# A nanobody against the helix and strand face of a histidine kinase

A glutamate projected from one helix of the target, a histidine kinase from Pseudomonadota, and the starting nanobody gathered both polar and hydrophobic side chains around it. The structures and outcomes described here were computed rather than measured, and may be mistaken.

Target sequence, possibly a single domain: MRSAPPQILYIEDNPVNQLVVEELVAQRPHLQLSCSPDGASGLEAARRQHPQLILLDMQLPDMDGYEVMRLLQADALTAGIPCIALSANAMPEDIRRALAAGFAAYWTKPIDFKAFLAGLDERFPADA

Starting nanobody: QVQLVESGGALVQPGGSLRLSCAASGFTISGSQMRWYRQAPGKEREWVAGIIMRIGFTSYEDSVKGRFTISRDDARNTVYLQMNSLKPEDTAVYYCAKVERRPDYPPELYWGQGTQVTVSS

This is the structural model for those sequences.
Amino acid sequence: MRSAPPQILYIEDNPVNQLVVEELVAQRPHLQLSCSPDGASGLEAARRQHPQLILLDMQLPDMDGYEVMRLLQADALTAGIPCIALSANAMPEDIRRALAAGFAAYWTKPIDFKAFLAGLDERFPADA
Amino acid sequence: QVQLVESGGALVQPGGSLRLSCAASGFTISGSQMRWYRQAPGKEREWVAGIIMRIGFTSYEDSVKGRFTISRDDARNTVYLQMNSLKPEDTAVYYCAKVERRPDYPPELYWGQGTQVTVSS
Repeated sequence: MRSAPPQILYIEDNPVNQLVVEELVAQRPHLQLSCSPDGASGLEAARRQHPQLILLDMQLPDMDGYEVMRLLQADALTAGIPCIALSANAMPEDIRRALAAGFAAYWTKPIDFKAFLAGLDERFPADA
Repeated sequence: QVQLVESGGALVQPGGSLRLSCAASGFTISGSQMRWYRQAPGKEREWVAGIIMRIGFTSYEDSVKGRFTISRDDARNTVYLQMNSLKPEDTAVYYCAKVERRPDYPPELYWGQGTQVTVSS
């Protein structure tokens, strides 16, 4: 059975960050990306799309990233989707808290383009 | 209705240069996100370069970086791809694309018809 391309959901309110990440992911034609501008729309999109990865900006206009994670985990449709926290905060306590809350990884902003793509390549390698 | 018309493709020798044009109608490029793709015979269409007009952000596939330059002319509503130091592996049909962002959904791409670039001696 042929599987659909891996779907990535990026939850981010800043349109510039959305556009930049879209251009980065476009460099990987085997991946698909969609962007949601707030937590509420991101939760809806996650239920609809059932993405293989959620990239979550921890600062959103309607709720914080920990509330989004809690709601994802509480919904059977989305509970198993790995979620990566994106944040400008780089203190070890912030990272430890996010990992303890169940985030699969914690990536700092501003986004390092090479590290971002390498992180995606590790999770979703292209067929060789 | 969104339309993209590529032109400028030609047969050139290795080391040569070409400038491709993508004339847009049905929208204004100044607020858009545009890309160049290429498709060599028997291969999948691949991303070459992109430009986010609002912020002037440009990006390039590694094999063309330093040789290709994406640019714009807002008055002519046209995007360009300047291709220098052309190599046989650059042979392909080159396509311009407009990115139509859809919140909560993957973006749609609107394609031109393509222009053939052939690099051979």

Numbering ran sequentially along each chain, without an antibody scheme. The glutamate was the target's Glu23, beside a hydrophobic patch covered by the binder's CDR2, while CDR3 reached across to a neighbouring strand. Each step swapped binder residues in the current lead, the best design up to that point.

## The CDR3 loop and the helical patch

The first step changed arginine 101 to threonine, aspartate 104 to tyrosine and tyrosine 105 to asparagine. On the target, the arginine had salt-bridged Glu22 and hydrogen-bonded Gln18, the aspartate had hydrogen-bonded Ser36 and the Cys35 backbone, and the tyrosine had leaned on Arg48. By the model, this variant was far less likely to bind. It had no reliable placement, perhaps because several anchors went at once.

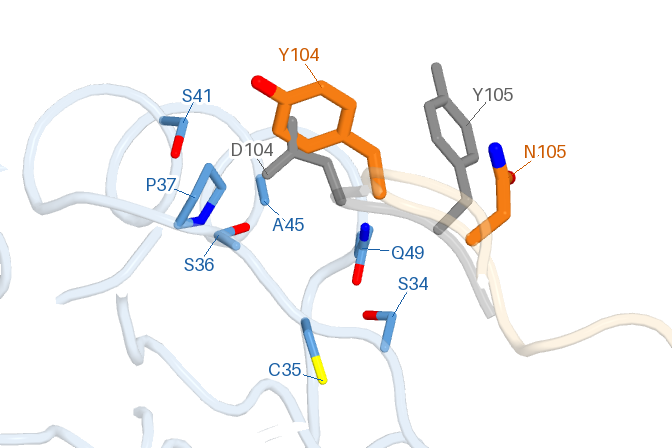
Aspartate 104 to tyrosine and tyrosine 105 to asparagine near target Cys35 and Ser36, with old side chains gray, new ones orange and target residues blue. Here and below, any dashes link polar atoms that lie close in one sampled model; the discussion ignores those that don't recur across predictions.

Next came isoleucine 52 to arginine, in CDR2, where the isoleucine had nestled against target Leu19, Val20 and Glu23. Predicted binding became far less likely, with no dependable pose. Despite the nearby glutamate, a long charged side chain probably fitted poorly against the leucine and valine.

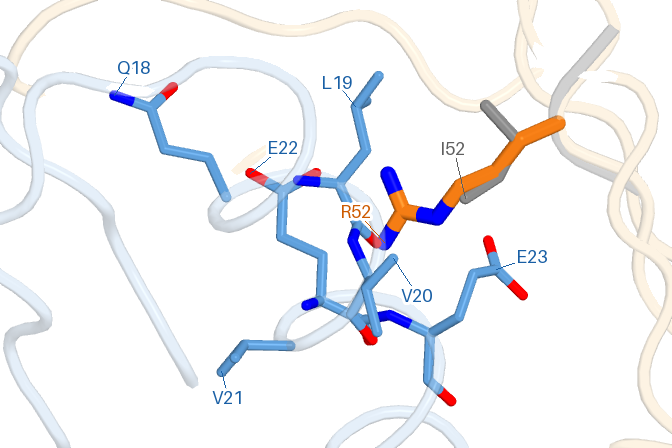
Isoleucine 52 to arginine, laid onto the earlier design's pose, with target Leu19, Val20 and Glu23.

Methionine 53 to serine altered the adjacent residue, which had no consistent target contact. The model found binding about as likely as before. Serine found no partner either, suggesting a tolerant position, and the swap was not kept.

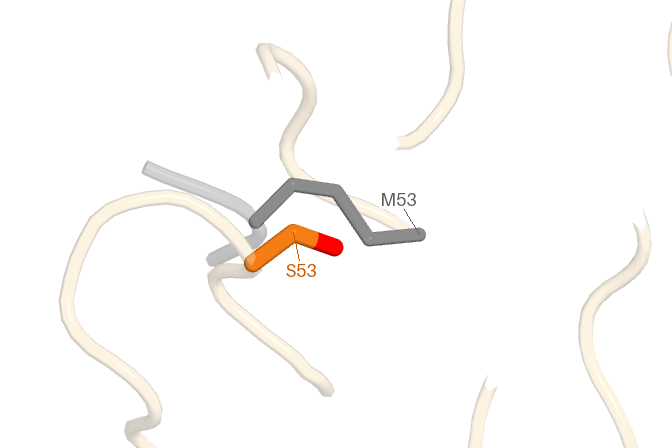
Methionine 53 to serine, with no target residue close enough to draw.

The fourth step combined arginine 35 to threonine, arginine 101 to threonine and proline 106 to methionine. The arginines had paired with target Glu23 and Glu22 respectively, and the proline had grazed the strand around target Gln32. The result was far less likely to bind, by the model, and could not be placed reliably. Removing both counter-charges to the acidic helix was a plausible cause.

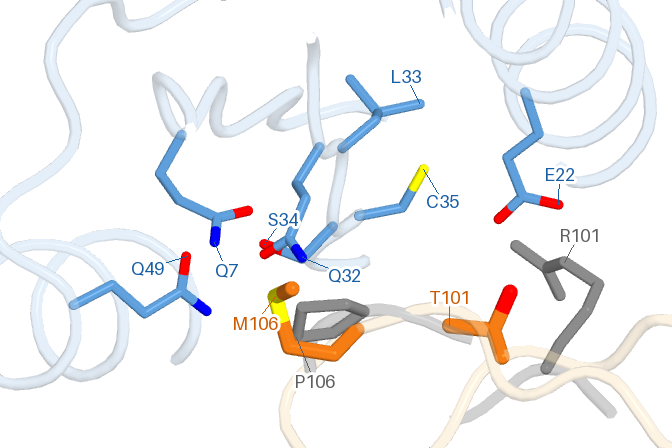
Arginine 101 to threonine and proline 106 to methionine, laid onto the earlier design's pose, with target Glu22 and Gln32.

Glycine 50 to asparagine came with arginine 102 to lysine and tyrosine 105 to asparagine. The glycine had just reached target Glu23, the arginine had no regular partner, and the tyrosine had rested on target Arg48. The computed chance of binding fell steeply, leaving no trustworthy pose. Crowding at the glycine or loss of the aromatic ring could have been responsible.

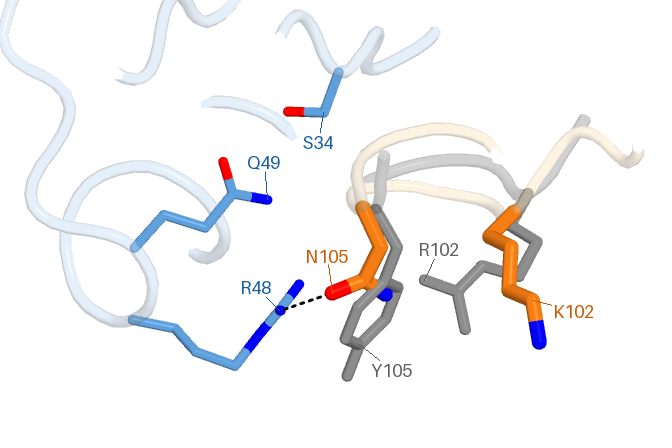
Tyrosine 105 to asparagine and arginine 102 to lysine, with target Ser34, Arg48 and Gln49.

## The strand edge and the interface rim

Still on the starting design, the sixth step changed isoleucine 29 to phenylalanine, proline 103 to isoleucine and aspartate 104 to asparagine. The first had no steady contact, the proline had brushed target Cys35, and the aspartate had bonded to target Cys35, Ser36, Arg48 and Gln49. The model judged this design far more likely to bind, and it became the current lead. Binder Ile103 now lay against target Pro37, while Asn104 kept the hydrogen bonds and settled onto target Ser36. A neutral amide may have been easier to bury than a carboxylate, but no swap was tested alone.

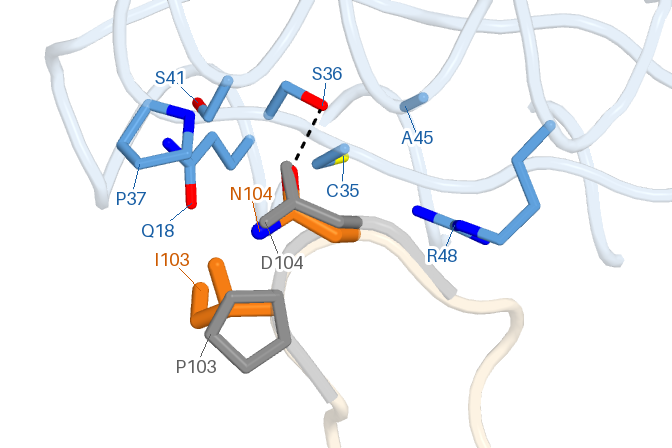
Aspartate 104 to asparagine and proline 103 to isoleucine, with target Cys35, Ser36 and Pro37.

Leucine 109 to proline affected a late CDR3 residue with no lasting target contact. Binding was less likely in the model. The proline made no contact either, so the interface offered no explanation; it may have strained the loop.

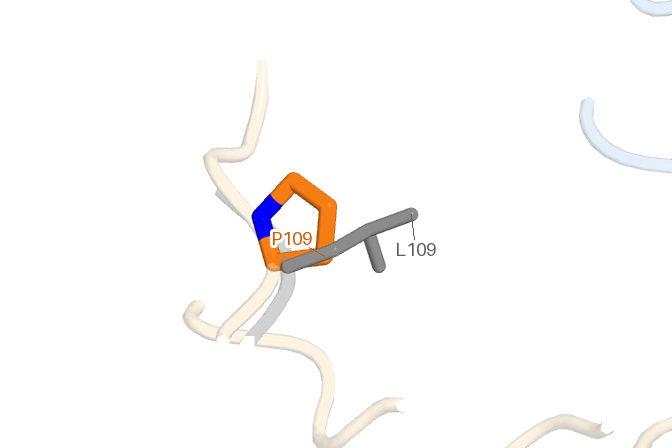
Leucine 109 to proline, with no target residue near enough to show.

The next swaps were arginine 54 to isoleucine, isoleucine 103 to proline and glutamate 108 to asparagine. The arginine had skimmed target Pro15, Val16 and Leu19, the isoleucine had met target Pro37, and the glutamate had no steady partner. The predicted likelihood of binding hardly moved, and the current lead stayed. Binder Ile54 gained packing on target Leu19 as the Pro37 contact disappeared, so either these cancelled or neither mattered much.

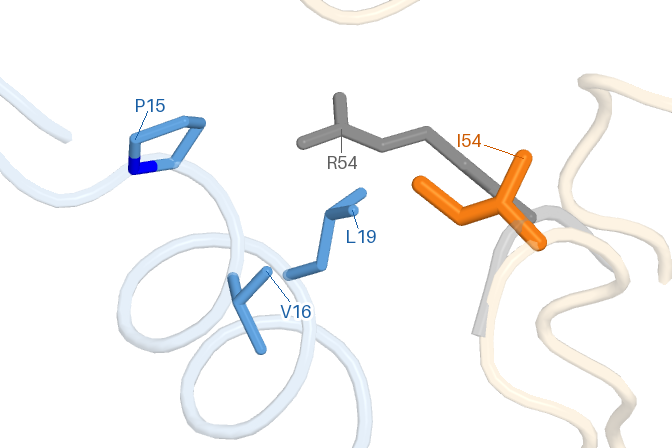
Arginine 54 to isoleucine, with target Pro15, Val16 and Leu19.

## CDR3 between helix and strand

Serine 59 to tyrosine accompanied arginine 101 to lysine and tyrosine 105 to asparagine. On the target, the serine had grazed Glu23 and Gln27, the arginine had held Gln18, Leu19 and Glu22, and the tyrosine had covered Arg48. This variant was far less likely to bind, by the model, and had no reliable pose. Keeping a positive charge at binder position 101 was not enough in this combination.

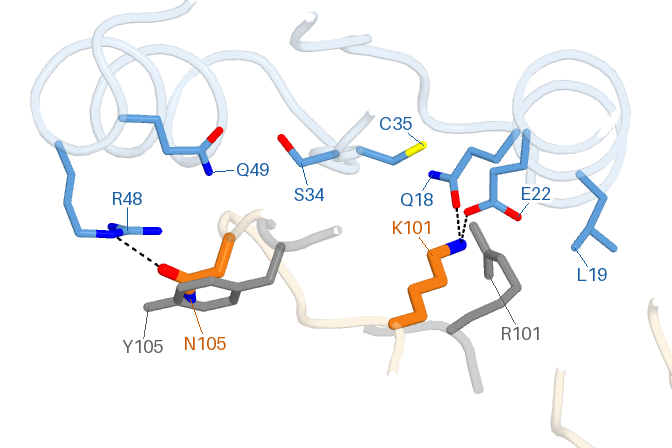
Arginine 101 to lysine and tyrosine 105 to asparagine, with target Gln18, Glu22 and Arg48.

The tenth step changed arginine 35 to lysine, tyrosine 105 to aspartate and proline 106 to serine. Their target partners had been, respectively, Glu23, Arg48, and Gln32 with Ser34. Modelled binding became much less likely. The lysine kept the salt bridge and the serine hydrogen-bonded the target's Leu33 backbone, but packing was lost at all three positions. Polar contacts apparently could not replace that close fit.

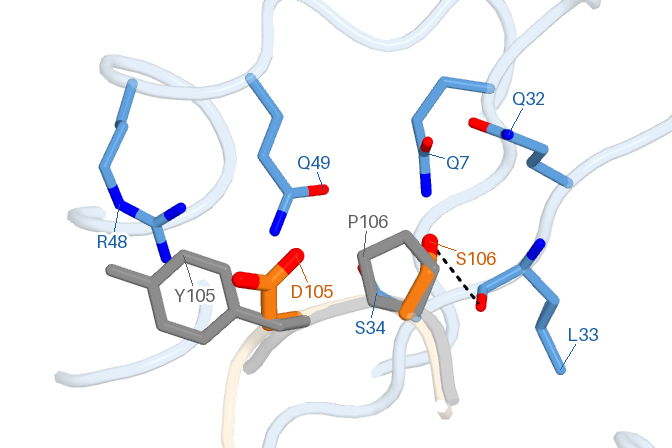
Proline 106 to serine and tyrosine 105 to aspartate, with target Gln32, Leu33 and Arg48.

Proline 107 to phenylalanine replaced a residue that had only brushed target Leu33. The model made this design less likely to bind. The ring pressed against target Glu22 and Cys35, and binder Arg101 lost its salt bridge to Glu22, which now engaged binder Gln33 and Arg35. The bulky ring probably disturbed a better polar arrangement.

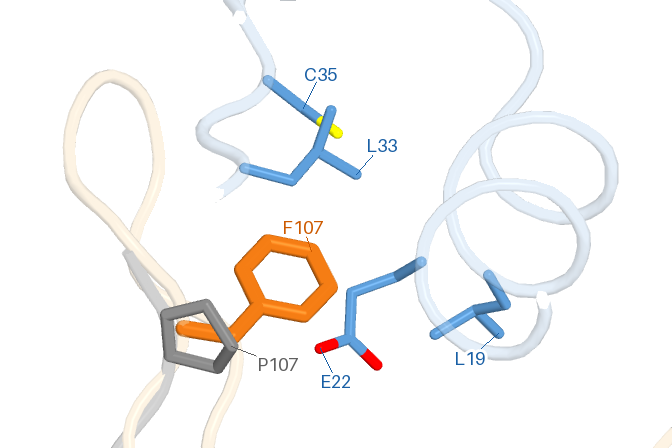
Proline 107 to phenylalanine, with target Glu22, Leu33 and Cys35.

Then came phenylalanine 57 to glutamine, asparagine 104 to isoleucine and tyrosine 105 to serine. The phenylalanine had touched target Glu23 and Phe113, the asparagine had bonded to the strand, and the tyrosine had met target Arg48. Binding was predicted to be far less likely, and no clear pose emerged. Losing two aromatic rings and an amide together could explain it.

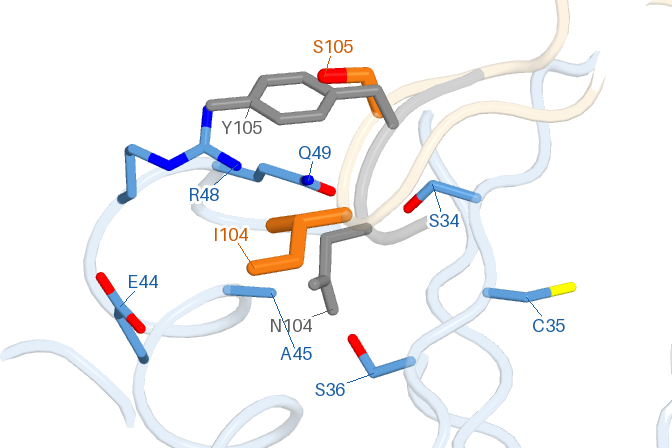
Asparagine 104 to isoleucine and tyrosine 105 to serine, with target Cys35, Ser36 and Arg48.

Another step changed serine 59 to asparagine, arginine 101 to serine and asparagine 104 to glutamine. The serine had skirted the target helix, the arginine had gripped it at Glu22, and the asparagine had bonded to target Cys35 and Ser36. By the model, the variant was far less likely to bind, with no dependable placement. The missing charge and a longer amide at the strand were both suspects.

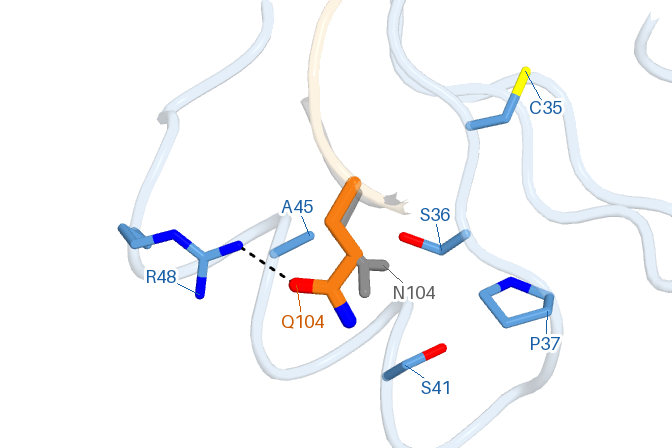
Asparagine 104 to glutamine, with target Cys35, Ser36 and Arg48.

Serine 59 to glycine was joined by tyrosine 105 to alanine and proline 106 to serine. The serine's contacts had been marginal, whereas the two rings had lain against target Arg48, Gln32 and Ser34. The computed likelihood of binding dropped sharply. New hydrogen bonds linked binder Ser106 to target Leu33 and binder Trp47 to target Glu23, but again seemed a poor trade for ring packing.

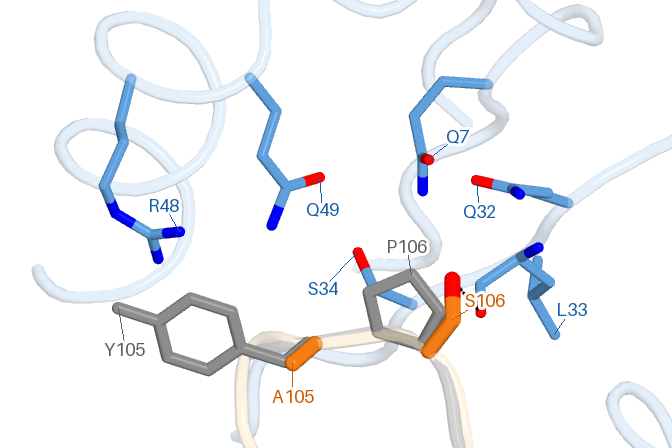
Proline 106 to serine and tyrosine 105 to alanine, with target Gln32, Leu33 and Arg48.

## Around the helix glutamates

Proline 107 to leucine returned to the residue that grazed target Leu33. This design was more likely to bind, by the model, and became the current lead. The leucine rested on target Glu22 and, unlike phenylalanine, spared the salt bridge from binder Arg101, while binder Gln33 gained contact with target Leu19. Either the new packing or release of the proline's backbone constraint may have helped.

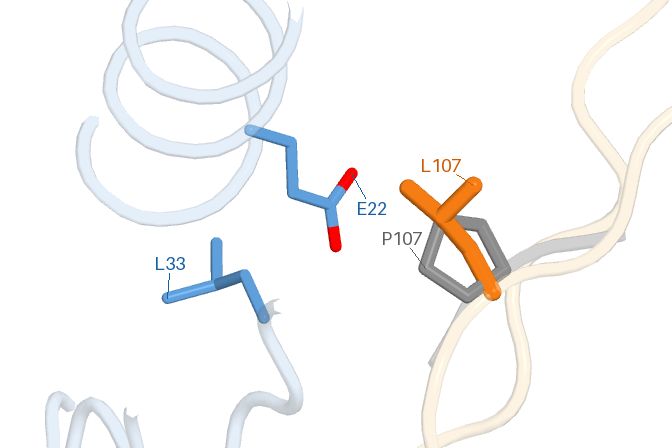
Proline 107 to leucine, with target Glu22 and Leu33.

Threonine 28 to glutamate and glycine 31 to serine came with leucine 107 to glycine. Neither CDR1 residue had a steady partner, and the leucine had touched target Glu22. The model rated binding more likely, and all three swaps entered the current lead. The CDR1 pair still made no regular contact, the new glycine merely brushed target Leu33, and binder Gln33 lost its hydrogen bond to target Glu23. Contacts did not explain the gain, though leucine's packing appeared dispensable.

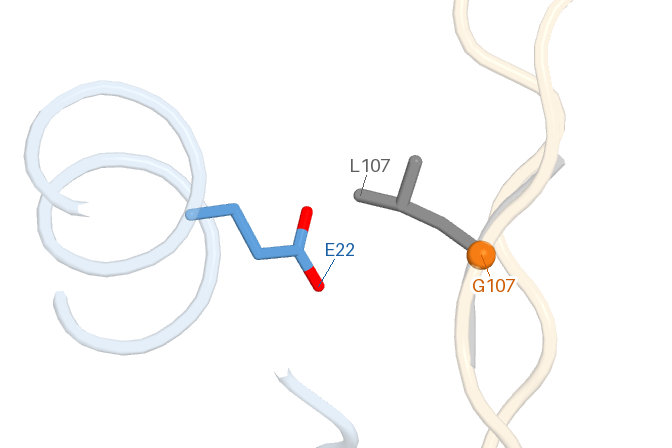
Leucine 107 to glycine, with target Glu22.

Glutamine 33 to methionine was combined with isoleucine 103 to proline and glycine 107 to proline. The old residues had touched target Leu19, Pro37 and, faintly, Leu33. Predicted binding was less likely. The methionine lay against target Glu22 and Glu23, and the Pro37 contact vanished. A nonpolar group beside two acids, or a stiffer loop, might have accounted for the decline.

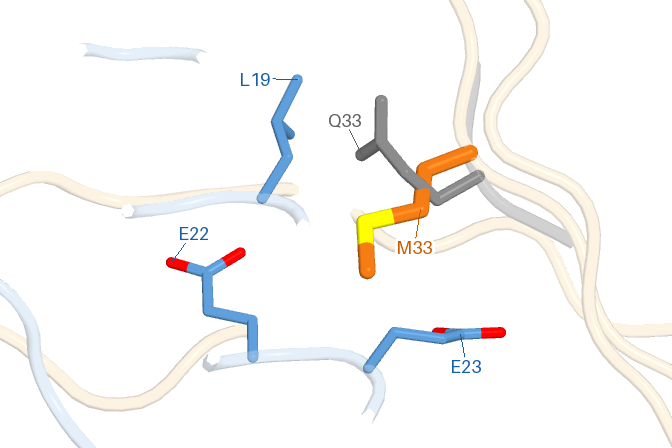
Glutamine 33 to methionine, with target Leu19, Glu22 and Glu23.

## The whole interface

The best design came from the sixteenth step and differed from the start by Glu28, Phe29, Ser31, Ile103, Asn104 and Gly107. By the model it was far more likely to bind than the starting nanobody, with a confidently predicted interface.

Final nanobody: QVQLVESGGALVQPGGSLRLSCAASGFEFSSSQMRWYRQAPGKEREWVAGIIMRIGFTSYEDSVKGRFTISRDDARNTVYLQMNSLKPEDTAVYYCAKVERRINYPGELYWGQGTQVTVSS

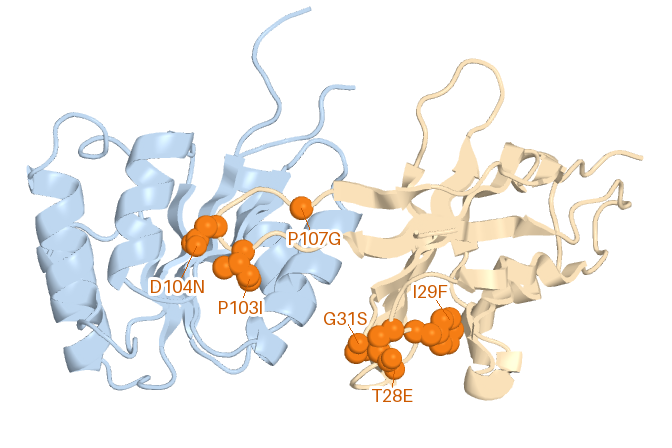
The whole final complex, with the target pale blue, the binder pale orange and side chains that differ from the start as orange spheres.

On the helix, the predictions favored binder arginines at 35 and 101 facing target Glu23 and Glu22, and a hydrophobic residue at 52 against target Leu19 and Val20, supported by binder Trp47, Ile55 and Phe57. Along the strand, they favored Asn104 bonded to target Cys35 and Ser36, with Tyr105 on target Arg48 and Pro106 on target Gln32. The evidence for the arginines and these strand contacts came from combined swaps, and the case for Ile103 on target Pro37 was mixed.

At binder position 107, designs with leucine or glycine fared best. The predictions argued against arginine at 52, phenylalanine at 107 and proline at 109, and against trading the rings at 105 and 106 for small or polar side chains.